User: The target is the transcription antitermination protein NusB from Acinetobacter baylyi, possibly one domain of it, and the binder is a nanobody of 124 residues, numbered straight along the chain.
Target, NusB: MSQTLQAAYAAKRKARRFAVQGIYEWQMSRNPVHEIEARTRVENAMHKVDLGYYHELLTQVVAQHETLDTLLVPVLDRELNALDGVELATLRLGAYELRDHLEIPYRVVLDEAIELAKHFGGADSHKYINGVLDRLASRLREAEKQQAN
Starting nanobody: QVQLQQSGGGLVQAGGSLRLSCAASGRTSRIGSVGWFRQAPGKEREFVGGITRSSGSTTYADSVRGRFTISRDDAKATVYLQMNSLKPEDTAVYYCATNFSDRVSPEGDGYLIWGQGTQVTVSS

In silico complex, binder last:
Amino acid sequence: MSQTLQAAYAAKRKARRFAVQGIYEWQMSRNPVHEIEARTRVENAMHKVDLGYYHELLTQVVAQHETLDTLLVPVLDRELNALDGVELATLRLGAYELRDHLEIPYRVVLDEAIELAKHFGGADSHKYINGVLDRLASRLREAEKQQAN
Amino acid sequence: QVQLQQSGGGLVQAGGSLRLSCAASGRTSRIGSVGWFRQAPGKEREFVGGITRSSGSTTYADSVRGRFTISRDDAKATVYLQMNSLKPEDTAVYYCATNFSDRVSPEGDGYLIWGQGTQVTVSS
């Protein structure tokens, strides 16, 4: 992988991390998303972050959380409100990428969601998140998954 | 859900000491590492130090090593930042943060829960 491609990949990975952080804050506080974003940009070193992608993930996942939840509910093994807040934020972000970023292979979406779960530290959350998003991918990425046959 | 309440800041003369407190409330049994950060006016927020939950292992930024000490009281779900030999350049808003992992995150991007901030002003 070239240095430029590695830097772009790392910049998007950092964007996902800050997005989960902001989504989690919104879930707990219901502070306006624009205030969360403004504070994050001032308080953090953001020069290596894909800021456009960070902005998109944070704003779109929060704005569309109800429809994302509608996608998640059929593939969960428990009530939505029984999820840890970090699990919910990560699943919402993963569902958004599966639905709205078809240019990202579903396996990459799953791998990045696992990394987010490990980064933020819910014990065993990464296995649960992987299972949920894999089932969702069967519905949203059917053609892509069928290519393995 | 977890909240962090900070206290203990204020105005102190150079060479003095302060102890900051970061008290967790709510579902504290799953809290992992705690990190301390600071932000001076016009500067990016920077790492000060952190402490793991499992071993109590501490890590410090070079600028504060030997002067600042992080400790915790598990019974009170509280982490402390003892600041000695304070310098005017230590003037900043200090933040504590925590996560659900046992990793200190010096870049801060691993922390989900942040305290409200405590002003520390060191006069010459």
């Amino acid at each position: 992988m070239s240095q430029t491609l590695q830097a772009a990949y790392a910049a998007k990975r950092k964007a996902r991390r800050f997005a989960v952080q902001g989504i989690y804050e919104w879930q707990m506080s219901r502070n306006p998303v624009h205030e969360i974003e403004a504070r994050t940009r001032v308080e953090n070193a953001m020069h290596k972050v894909d800021l456009g992608y960070y902005h998109e993930l944070l704003t779109q996942v929060v704005a569309q959380h109800e429809t994302l939840d509608t996608l998640l509910v059929p593939v969960l093994d428990r009530e939505l409100n029984a999820l840890d807040g970090v699990e919910l934020a990560t699943l919402r972000l993963g569902a958004y990428e599966l639905r709205d970023h078809l240019e990202i292979p579903y396996r990459v979406v799953l791998d990045e969601a696992i990394e987010l779960a490990k980064h933020f530290g819910g014990a065993d959350s990464h296995k649960y998140i992987n299972g949920v998003l894999d089932r969702l991918a069967s519905r949203l990425r059917e053609a892509e998954k069928q290519q393995a046959n | 859900q977890v909240q962090l309440q900070q206290s203990g800041g204020g105005l102190v003369q150079a060479g003095g000491s302060l102890r900051l407190s970061c008290a967790a409330s709510g579902r504290t049994s799953r809290i992992g590492s705690v990190g301390w950060f600071r932000q001076a006016p016009g500067k990016e927020r920077e790492f000060v130090g952190g402490i793991t939950r499992s071993s109590g292992s501490t890590t410090y930024a070079d600028s504060v090593r030997g002067r600042f000490t992080i400790s915790r009281d598990d019974a009170k779900a509280t982490v402390y930042l003892q600041m000695n030999s304070l310098k005017p350049e230590d003037t900043a808003v200090y933040y504590c943060a925590t996560n659900f992992s046992d990793r200190v995150s010096p870049e801060g991007d691993g922390y989900l829960i942040w305290g409200q901030g405590t002003q520390v002003t060191v006069s010459s």
Where does the nanobody sit, and what holds it there?

Expert: Both the structures and the verdicts here are computed: each variant is judged on a predicted complex and how favourable its interface looks, and nothing has been measured. In the starting model, CDR3 does most of the work. Leu112 lies against the target's Gln21, Tyr24, Val86 and Phe120, a largely greasy patch. Beside it is a basic patch, where the binder's Glu107 pairs with the target's Lys14 and its Asp109 with Arg17. The backbone of Phe100 bonds to that of the target's Phe120. Outside CDR3, Arg30 in CDR1 forms a salt bridge with the target's Asp84, and framework Arg45 forms one with Glu43. This starting design is the first incumbent.

User: Trial 1 combines Asp109→Asn with Leu112→Val, both in CDR3. Should this pair be avoided?

Expert: Yes, predicted binding drops. Asp109 had a salt bridge with the target's Arg17, contact with Phe18 and a backbone hydrogen bond to His119, while Leu112 covered the greasy patch. The variant's modelled placement is too uncertain to show what replaces them. Asn carries no charge to pair with Arg17, and Val is smaller than Leu; either could contribute, and the trial can't separate them. The starting design remains the incumbent.

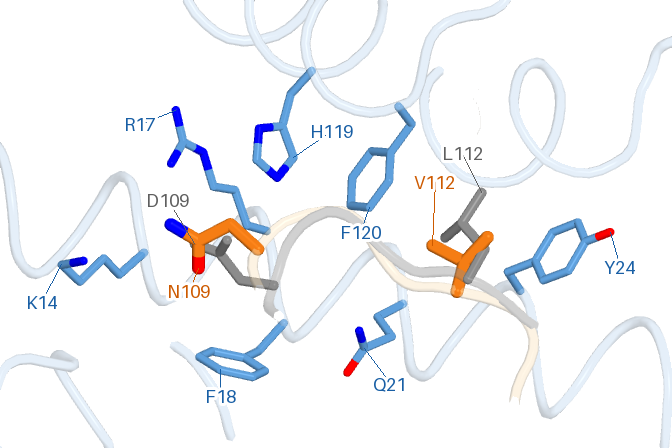
Asp109→Asn and Leu112→Val laid onto the earlier design's pose, with the old side chains gray, the new ones orange and target residues including Arg17, Tyr24 and Phe120 blue. Throughout, dashed lines are the polar contacts of just the one model drawn; the discussion ignores those that don't recur across predictions.

User: Trial 2 makes three CDR3 replacements: Phe100→Tyr, Gly108→Thr and Leu112→Met. Does this variant show enhanced affinity over the incumbent?

Expert: Yes, enhanced affinity is predicted. Tyr100 now lies against the target's Asp84, Val86 and Gly121 and keeps the backbone bond to Phe120. Thr108 hydrogen-bonds to Asn44, and its backbone bonds to Gln21, which Gly108 only grazed. Met112 keeps the patch Leu112 covered and adds Val20. Nearby, the binder's Asn99 gains a bond to the backbone of His119, while Gly110 loses its own backbone bond to that residue. The added contacts probably outweigh the losses, but the credit is shared among all three. This variant becomes the incumbent.

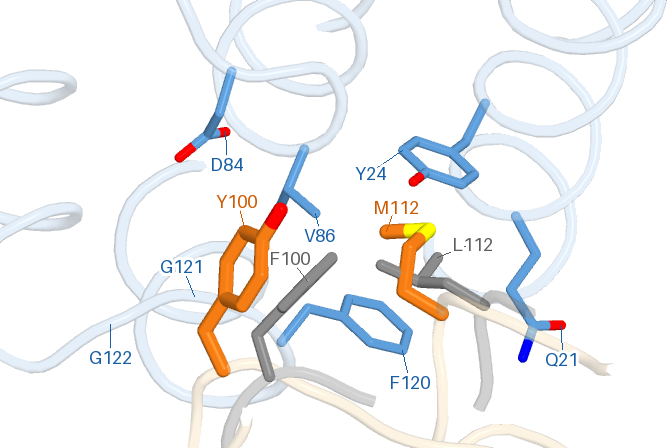
Leu112→Met and Phe100→Tyr beside target residues including Tyr24, Asp84, Val86 and Phe120.

User: Trial 3 brings together Tyr100→Val, Gly110→Phe and Met112→Ile. Does the variant gain or lose affinity for the target?

Expert: It is predicted to lose affinity, and by a large margin. Tyr100 and Met112 both had broad contact with the target, whereas Gly110 merely brushed Gln21, His119 and Phe120. No reliable arrangement emerges for the new side chains. Val is much smaller than Tyr and Phe far bulkier than Gly, so both the lost contact and the added bulk may hurt, but this trial can't apportion the blame. The incumbent stays.

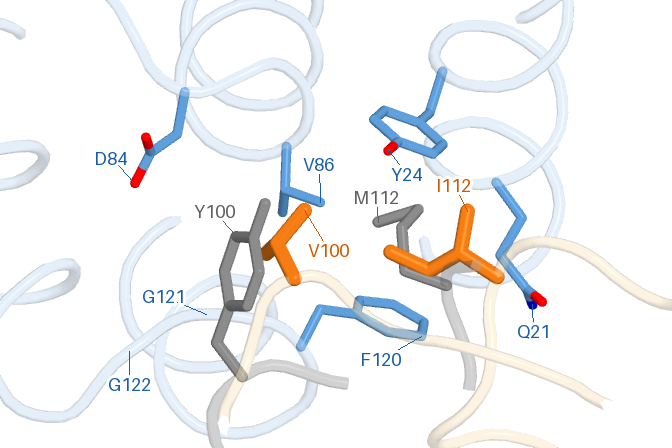
Met112→Ile and Tyr100→Val beside target residues including Tyr24, Asp84, Val86 and Phe120.

User: In trial 4, Asn99→Leu is paired with Thr108→Asn. What would you expect the two to do to the strength of binding, if anything?

Expert: Probably weaken it severely, according to the prediction. Asn99's side chain was bonded to the backbone of the target's His119 and lay against Phe120; Thr108 was bonded to Gln21 and Asn44. The new contacts can't be read with any certainty. Leu cannot form the hydrogen bond that Asn99 made, a plausible part of the loss, though Thr108→Asn may share in it. The incumbent is unchanged.

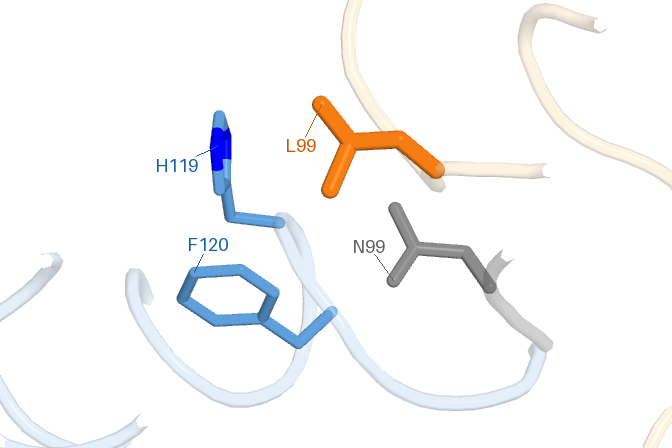
Asn99→Leu beside the target's His119 and Phe120.

User: Trial 5 is a single replacement, Tyr100→Val. How does it affect the favourability of binding?

Expert: It goes down, and the predicted fall is large. Tyr100 was spread over the target's Asp84, Val86 and Gly121, with a backbone bond to Phe120. Val's position is not modelled dependably. With nothing else altered, the loss belongs to this position, probably because Val is too small and lacks the aromatic ring to cover the same surface. Tyr100 stays in the incumbent.

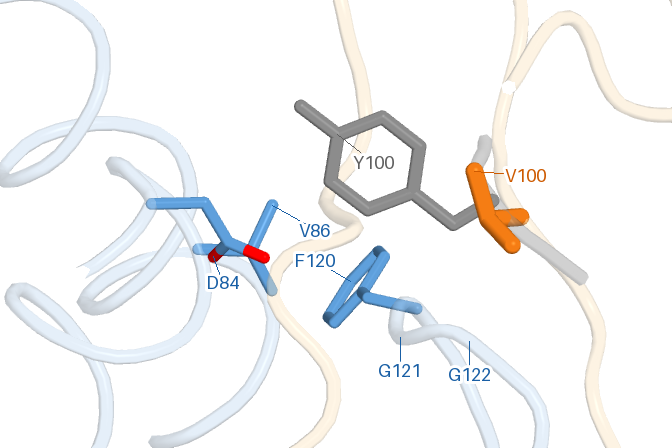
Tyr100→Val laid onto the earlier design's pose, with target residues including Asp84, Val86, Phe120 and Gly121.

User: Trial 6 is Asp109→Ser. Should that be avoided?

Expert: Yes, predicted binding drops sharply. In the incumbent, Asp109 forms salt bridges with both Lys14 and Arg17 of the target, touches Phe18, and bonds through its backbone to His119. The model gives no dependable view of Ser109. Ser is uncharged, so it cannot replace those salt bridges, the likeliest reason for the loss. The incumbent keeps Asp109.

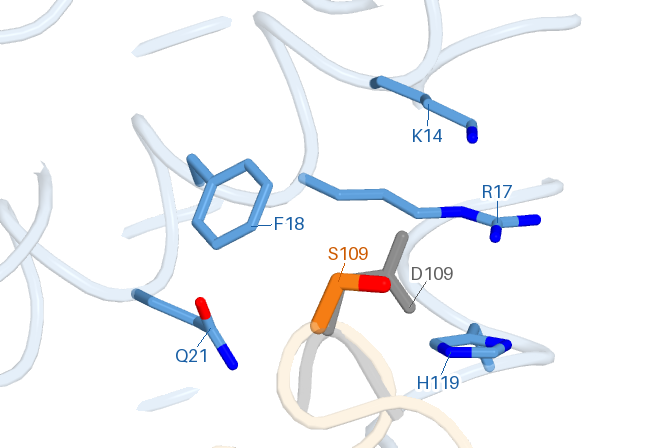
Asp109→Ser beside the target's Lys14, Arg17, Phe18, Gln21 and His119.

User: Trial 7 is Ser101→Tyr. Does this variant show enhanced affinity over the incumbent?

Expert: No, affinity is predicted to be much diminished. Ser101 used its side chain to bond to the backbone of the target's His119, and its own backbone to bond to that of Gly121. Where Tyr101 would go is unclear. Tyr also has a hydroxyl, but on a far larger side chain, so lack of room is a reasonable inference. Ser101 is retained.

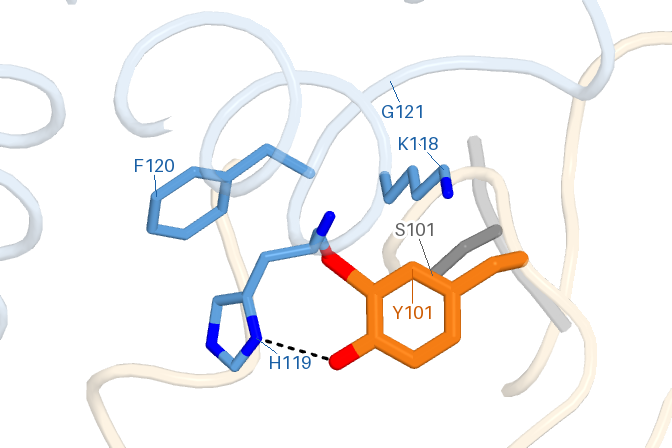
Ser101→Tyr beside the target's Lys118, His119, Phe120 and Gly121.

User: Trial 8 is Met112→Trp, on the greasy patch. Does the variant gain or lose affinity?

Expert: It loses affinity, heavily, in the prediction. Met112 touched the target's Val20, Gln21, Tyr24, Val86 and Phe120, and the model cannot place Trp112 there with assurance. Trp is greasy enough for such a patch, so its size is the likelier problem. The incumbent keeps Met112.

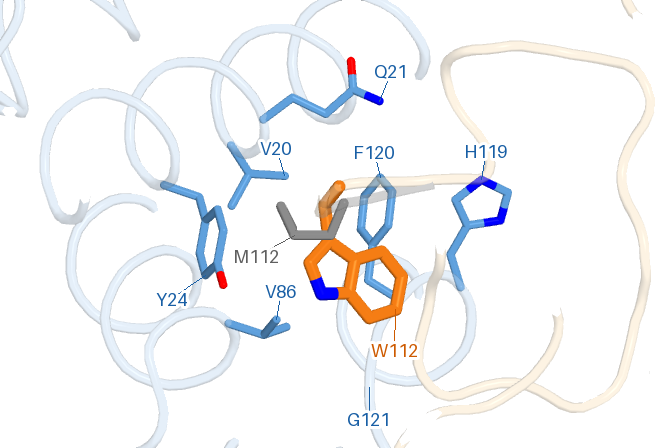
Met112→Trp laid onto the earlier design's pose, with target residues including Val20, Tyr24, Val86 and Phe120.

User: Trial 9 joins Gly110→Leu to Met112→Phe. What would you expect that to do to the strength of binding?

Expert: Probably weaken it, again by a large predicted margin. Gly110 sits close to the target's Gln21, His119 and Phe120 with little real contact, and Met112 fills the neighbouring patch. The variant's interface is not resolved well enough to list new contacts. Leu puts a bulky side chain where Gly has none, which may disturb the fit, but the pairing leaves Phe112's own effect open. The incumbent stands.

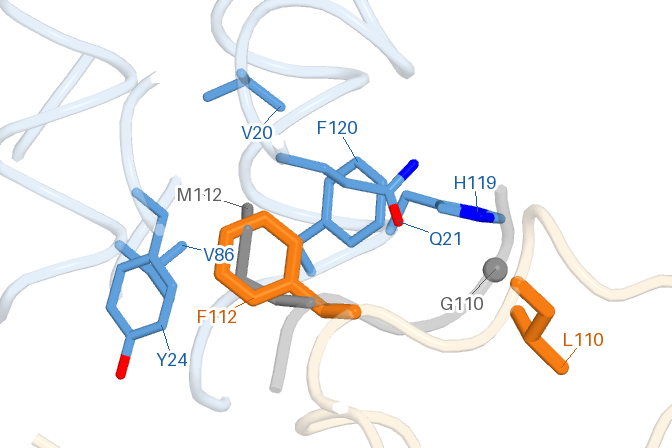
Met112→Phe and Gly110→Leu beside target residues including Gln21, Tyr24, His119 and Phe120.

User: Trial 10 pairs Asn99→His with Tyr100→Phe. How is the favourability of binding affected?

Expert: It goes down in the prediction, though less drastically than in trial 9. Here the contacts are readable. His99 keeps the bond to the backbone of the target's His119 but loses Asn99's contact with Phe120. Phe100 still touches Val86 and Gly121, but not Asp84, and the backbone bond to Phe120 is gone. Ser101 also loses its bonds to His119 and Gly121. A new bond from Asp109 to His119 probably doesn't make up for all that. The incumbent carries on with Asn99 and Tyr100.

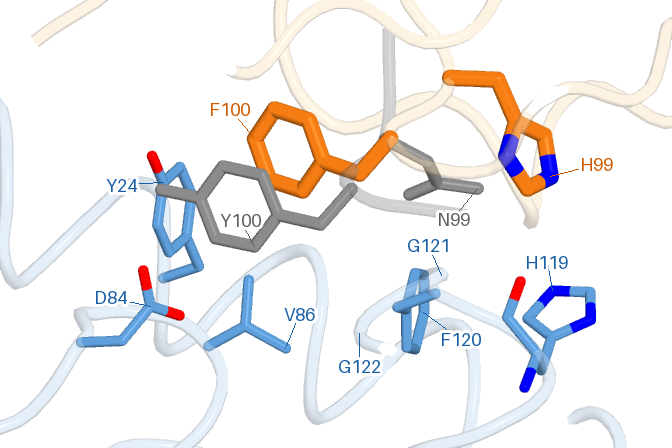
Tyr100→Phe and Asn99→His beside target residues including Asp84, Val86, His119 and Phe120.

User: Trial 11 is Gly110→Phe on its own. Should it be avoided?

Expert: Yes, a large drop in binding is predicted. Gly110 makes only glancing contact with the target's Gln21, His119 and Phe120, so little is lost by removing it. The new pose is not trustworthy, but the likely trouble is the bulk that Phe brings to a tight spot. Gly110 stays in the incumbent.

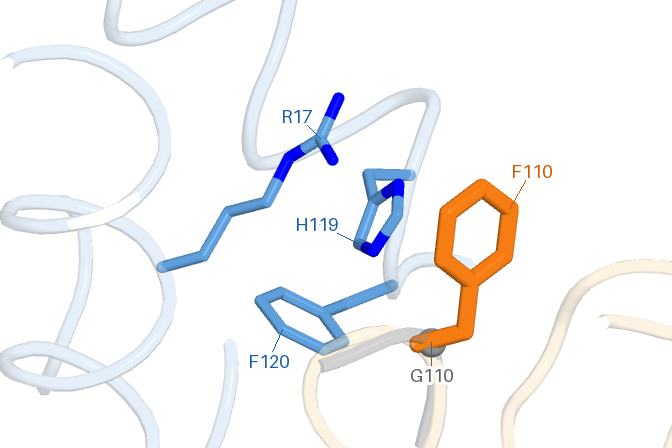
Gly110→Phe beside the target's Arg17, His119 and Phe120.

User: Trial 12 is Ser101→Gly. Does it show enhanced affinity over the incumbent?

Expert: No, diminished affinity is predicted, though the loss is smaller than with Tyr at this position. Gly has no side chain to make Ser101's hydrogen bond to the backbone of the target's His119, which may explain the loss. Whether the backbone bond to Gly121 survives can't be judged, because the modelled pose is uncertain. The incumbent keeps Ser101.

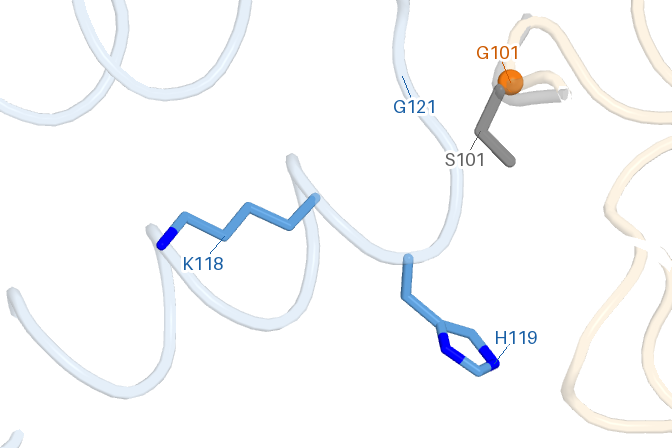
Ser101→Gly beside the target's Lys118, His119 and Gly121.

User: Trial 13 is Met112→Leu. Does the variant gain or lose affinity?

Expert: It gains affinity, by prediction. Leu112 keeps the target's Gln21, Tyr24, Val86 and Phe120 and gives up only Val20. Meanwhile Tyr100 gains a hydrogen bond to Tyr24 and packs against it, but no longer against Asp84, and Asn99 loses its bond to His119 and its contact with Phe120. The contacts shift both ways, so they don't fully explain the gain; the new Tyr100 contacts may help. This variant, with Leu112, is the new incumbent.

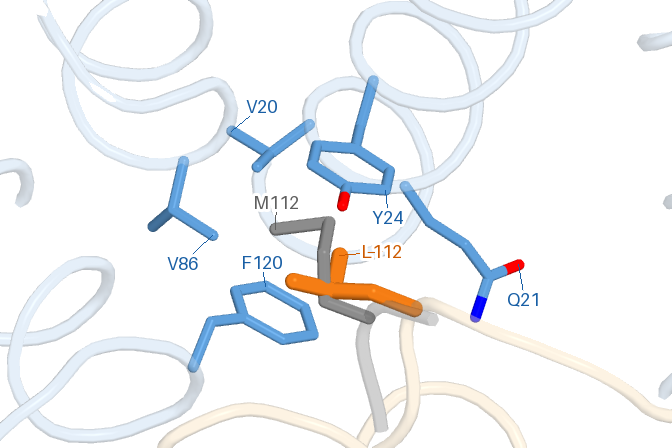
Met112→Leu beside the target's Val20, Gln21, Tyr24, Val86 and Phe120.

User: Trial 14 combines Ser101→Thr, Tyr111→Phe and Ile113→Ser. What would you expect them to do to the strength of binding?

Expert: Probably weaken it greatly, on the model's evidence. Ser101 was bonded to the backbones of the target's His119 and Phe120, Tyr111 was bonded through its own backbone to Gln21, and Ile113 lightly touched Tyr24. No reliable new contacts can be read. Ser is less greasy than Ile, which may suit Tyr24 less well, but the contacts don't settle which replacement matters most. The incumbent is kept.

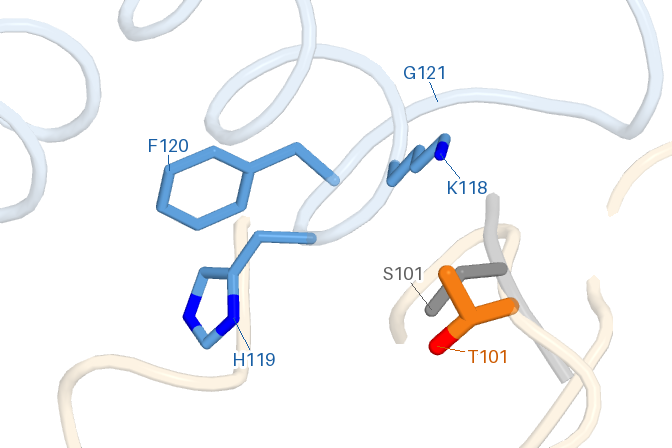
Ser101→Thr beside the target's Lys118, His119, Phe120 and Gly121.

User: Trial 15 pairs Asn99→Thr with Leu112→Phe. How is the favourability of binding affected?

Expert: It goes up in the prediction. Thr99's side chain bonds to the backbone of the target's Phe120, where Asn99 had only light contact. Phe112 covers Tyr24, Val86 and Phe120 but drops Gln21. Tyr100 gives up its contacts with Tyr24 and gains a hydrogen bond to Asp84, and Arg30 adds a salt bridge with Glu87. Less helpfully, Arg45 now lies near the target's Arg39, a like charge. The new polar contacts plausibly tip the balance, with the credit shared by both replacements. This variant becomes the incumbent.

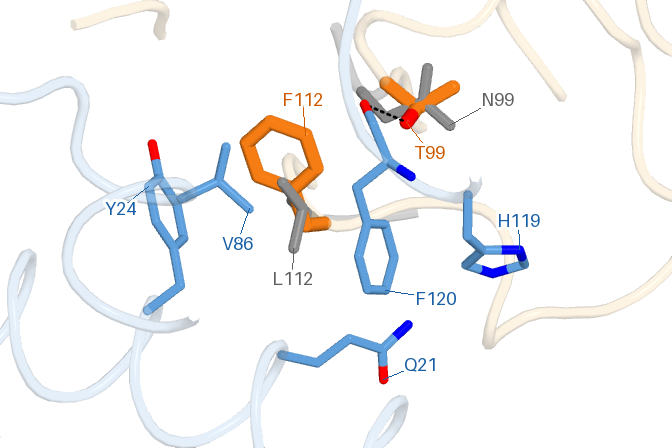
Leu112→Phe and Asn99→Thr beside the target's Gln21, Tyr24, Val86, His119 and Phe120.

User: Which design is the best overall?

Expert: The one from trial 15, predicted to bind far better than the starting nanobody. It differs from the start by Asn99→Thr, Phe100→Tyr, Gly108→Thr and Leu112→Phe.
Final nanobody: QVQLQQSGGGLVQAGGSLRLSCAASGRTSRIGSVGWFRQAPGKEREFVGGITRSSGSTTYADSVRGRFTISRDDAKATVYLQMNSLKPEDTAVYYCATTYSDRVSPETDGYFIWGQGTQVTVSS

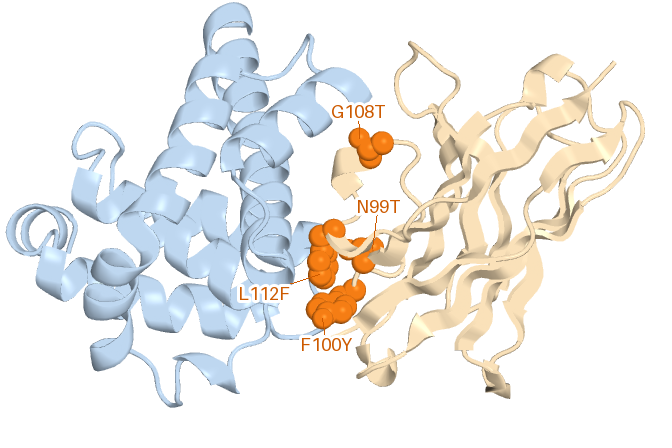
The whole final complex, with the target pale blue, the binder pale orange and the side chains that differ from the start shown as orange spheres.

User: So what does this target want from a binder?

Expert: The predictions favor a CDR3 that combines a greasy anchor, acidic groups and a close-fitting turn.

At position 112, the patch formed by the target's Tyr24, Val86 and Phe120 calls for a greasy side chain of the right size. Leu did better than Met in a direct swap, and Phe appears in the best design, though it arrived with Thr99. Trp is best avoided. Val and Ile appeared only in losing combinations, so the case against them is weaker.

Position 100 favors Tyr, which reaches Asp84, Val86 and Gly121. Val is clearly poor there, while Phe lost only alongside His99.

Position 109 needs an acid facing the target's Lys14 and Arg17: Ser fails alone, and Asn lost in a pair. Glu107 also pairs with Lys14, and Arg30 with Asp84 and Glu87. Those charges look sensible to keep, although no trial replaced them.

Small residues matter too. Gly110 should stay, since Phe fails there alone and Leu lost in a pair. Ser101 is preferred to either Tyr or Gly, and Thr lost only in a triple. At 99 and 108, polar side chains that can hydrogen-bond look best, with Thr at both in the final design, but those positions were never tested alone.

In short, the predictions advise against bulk at 101 and 110, loss of charge at 109, and loss of the aromatic ring at 100. Whether any of these designs truly binds remains unknown.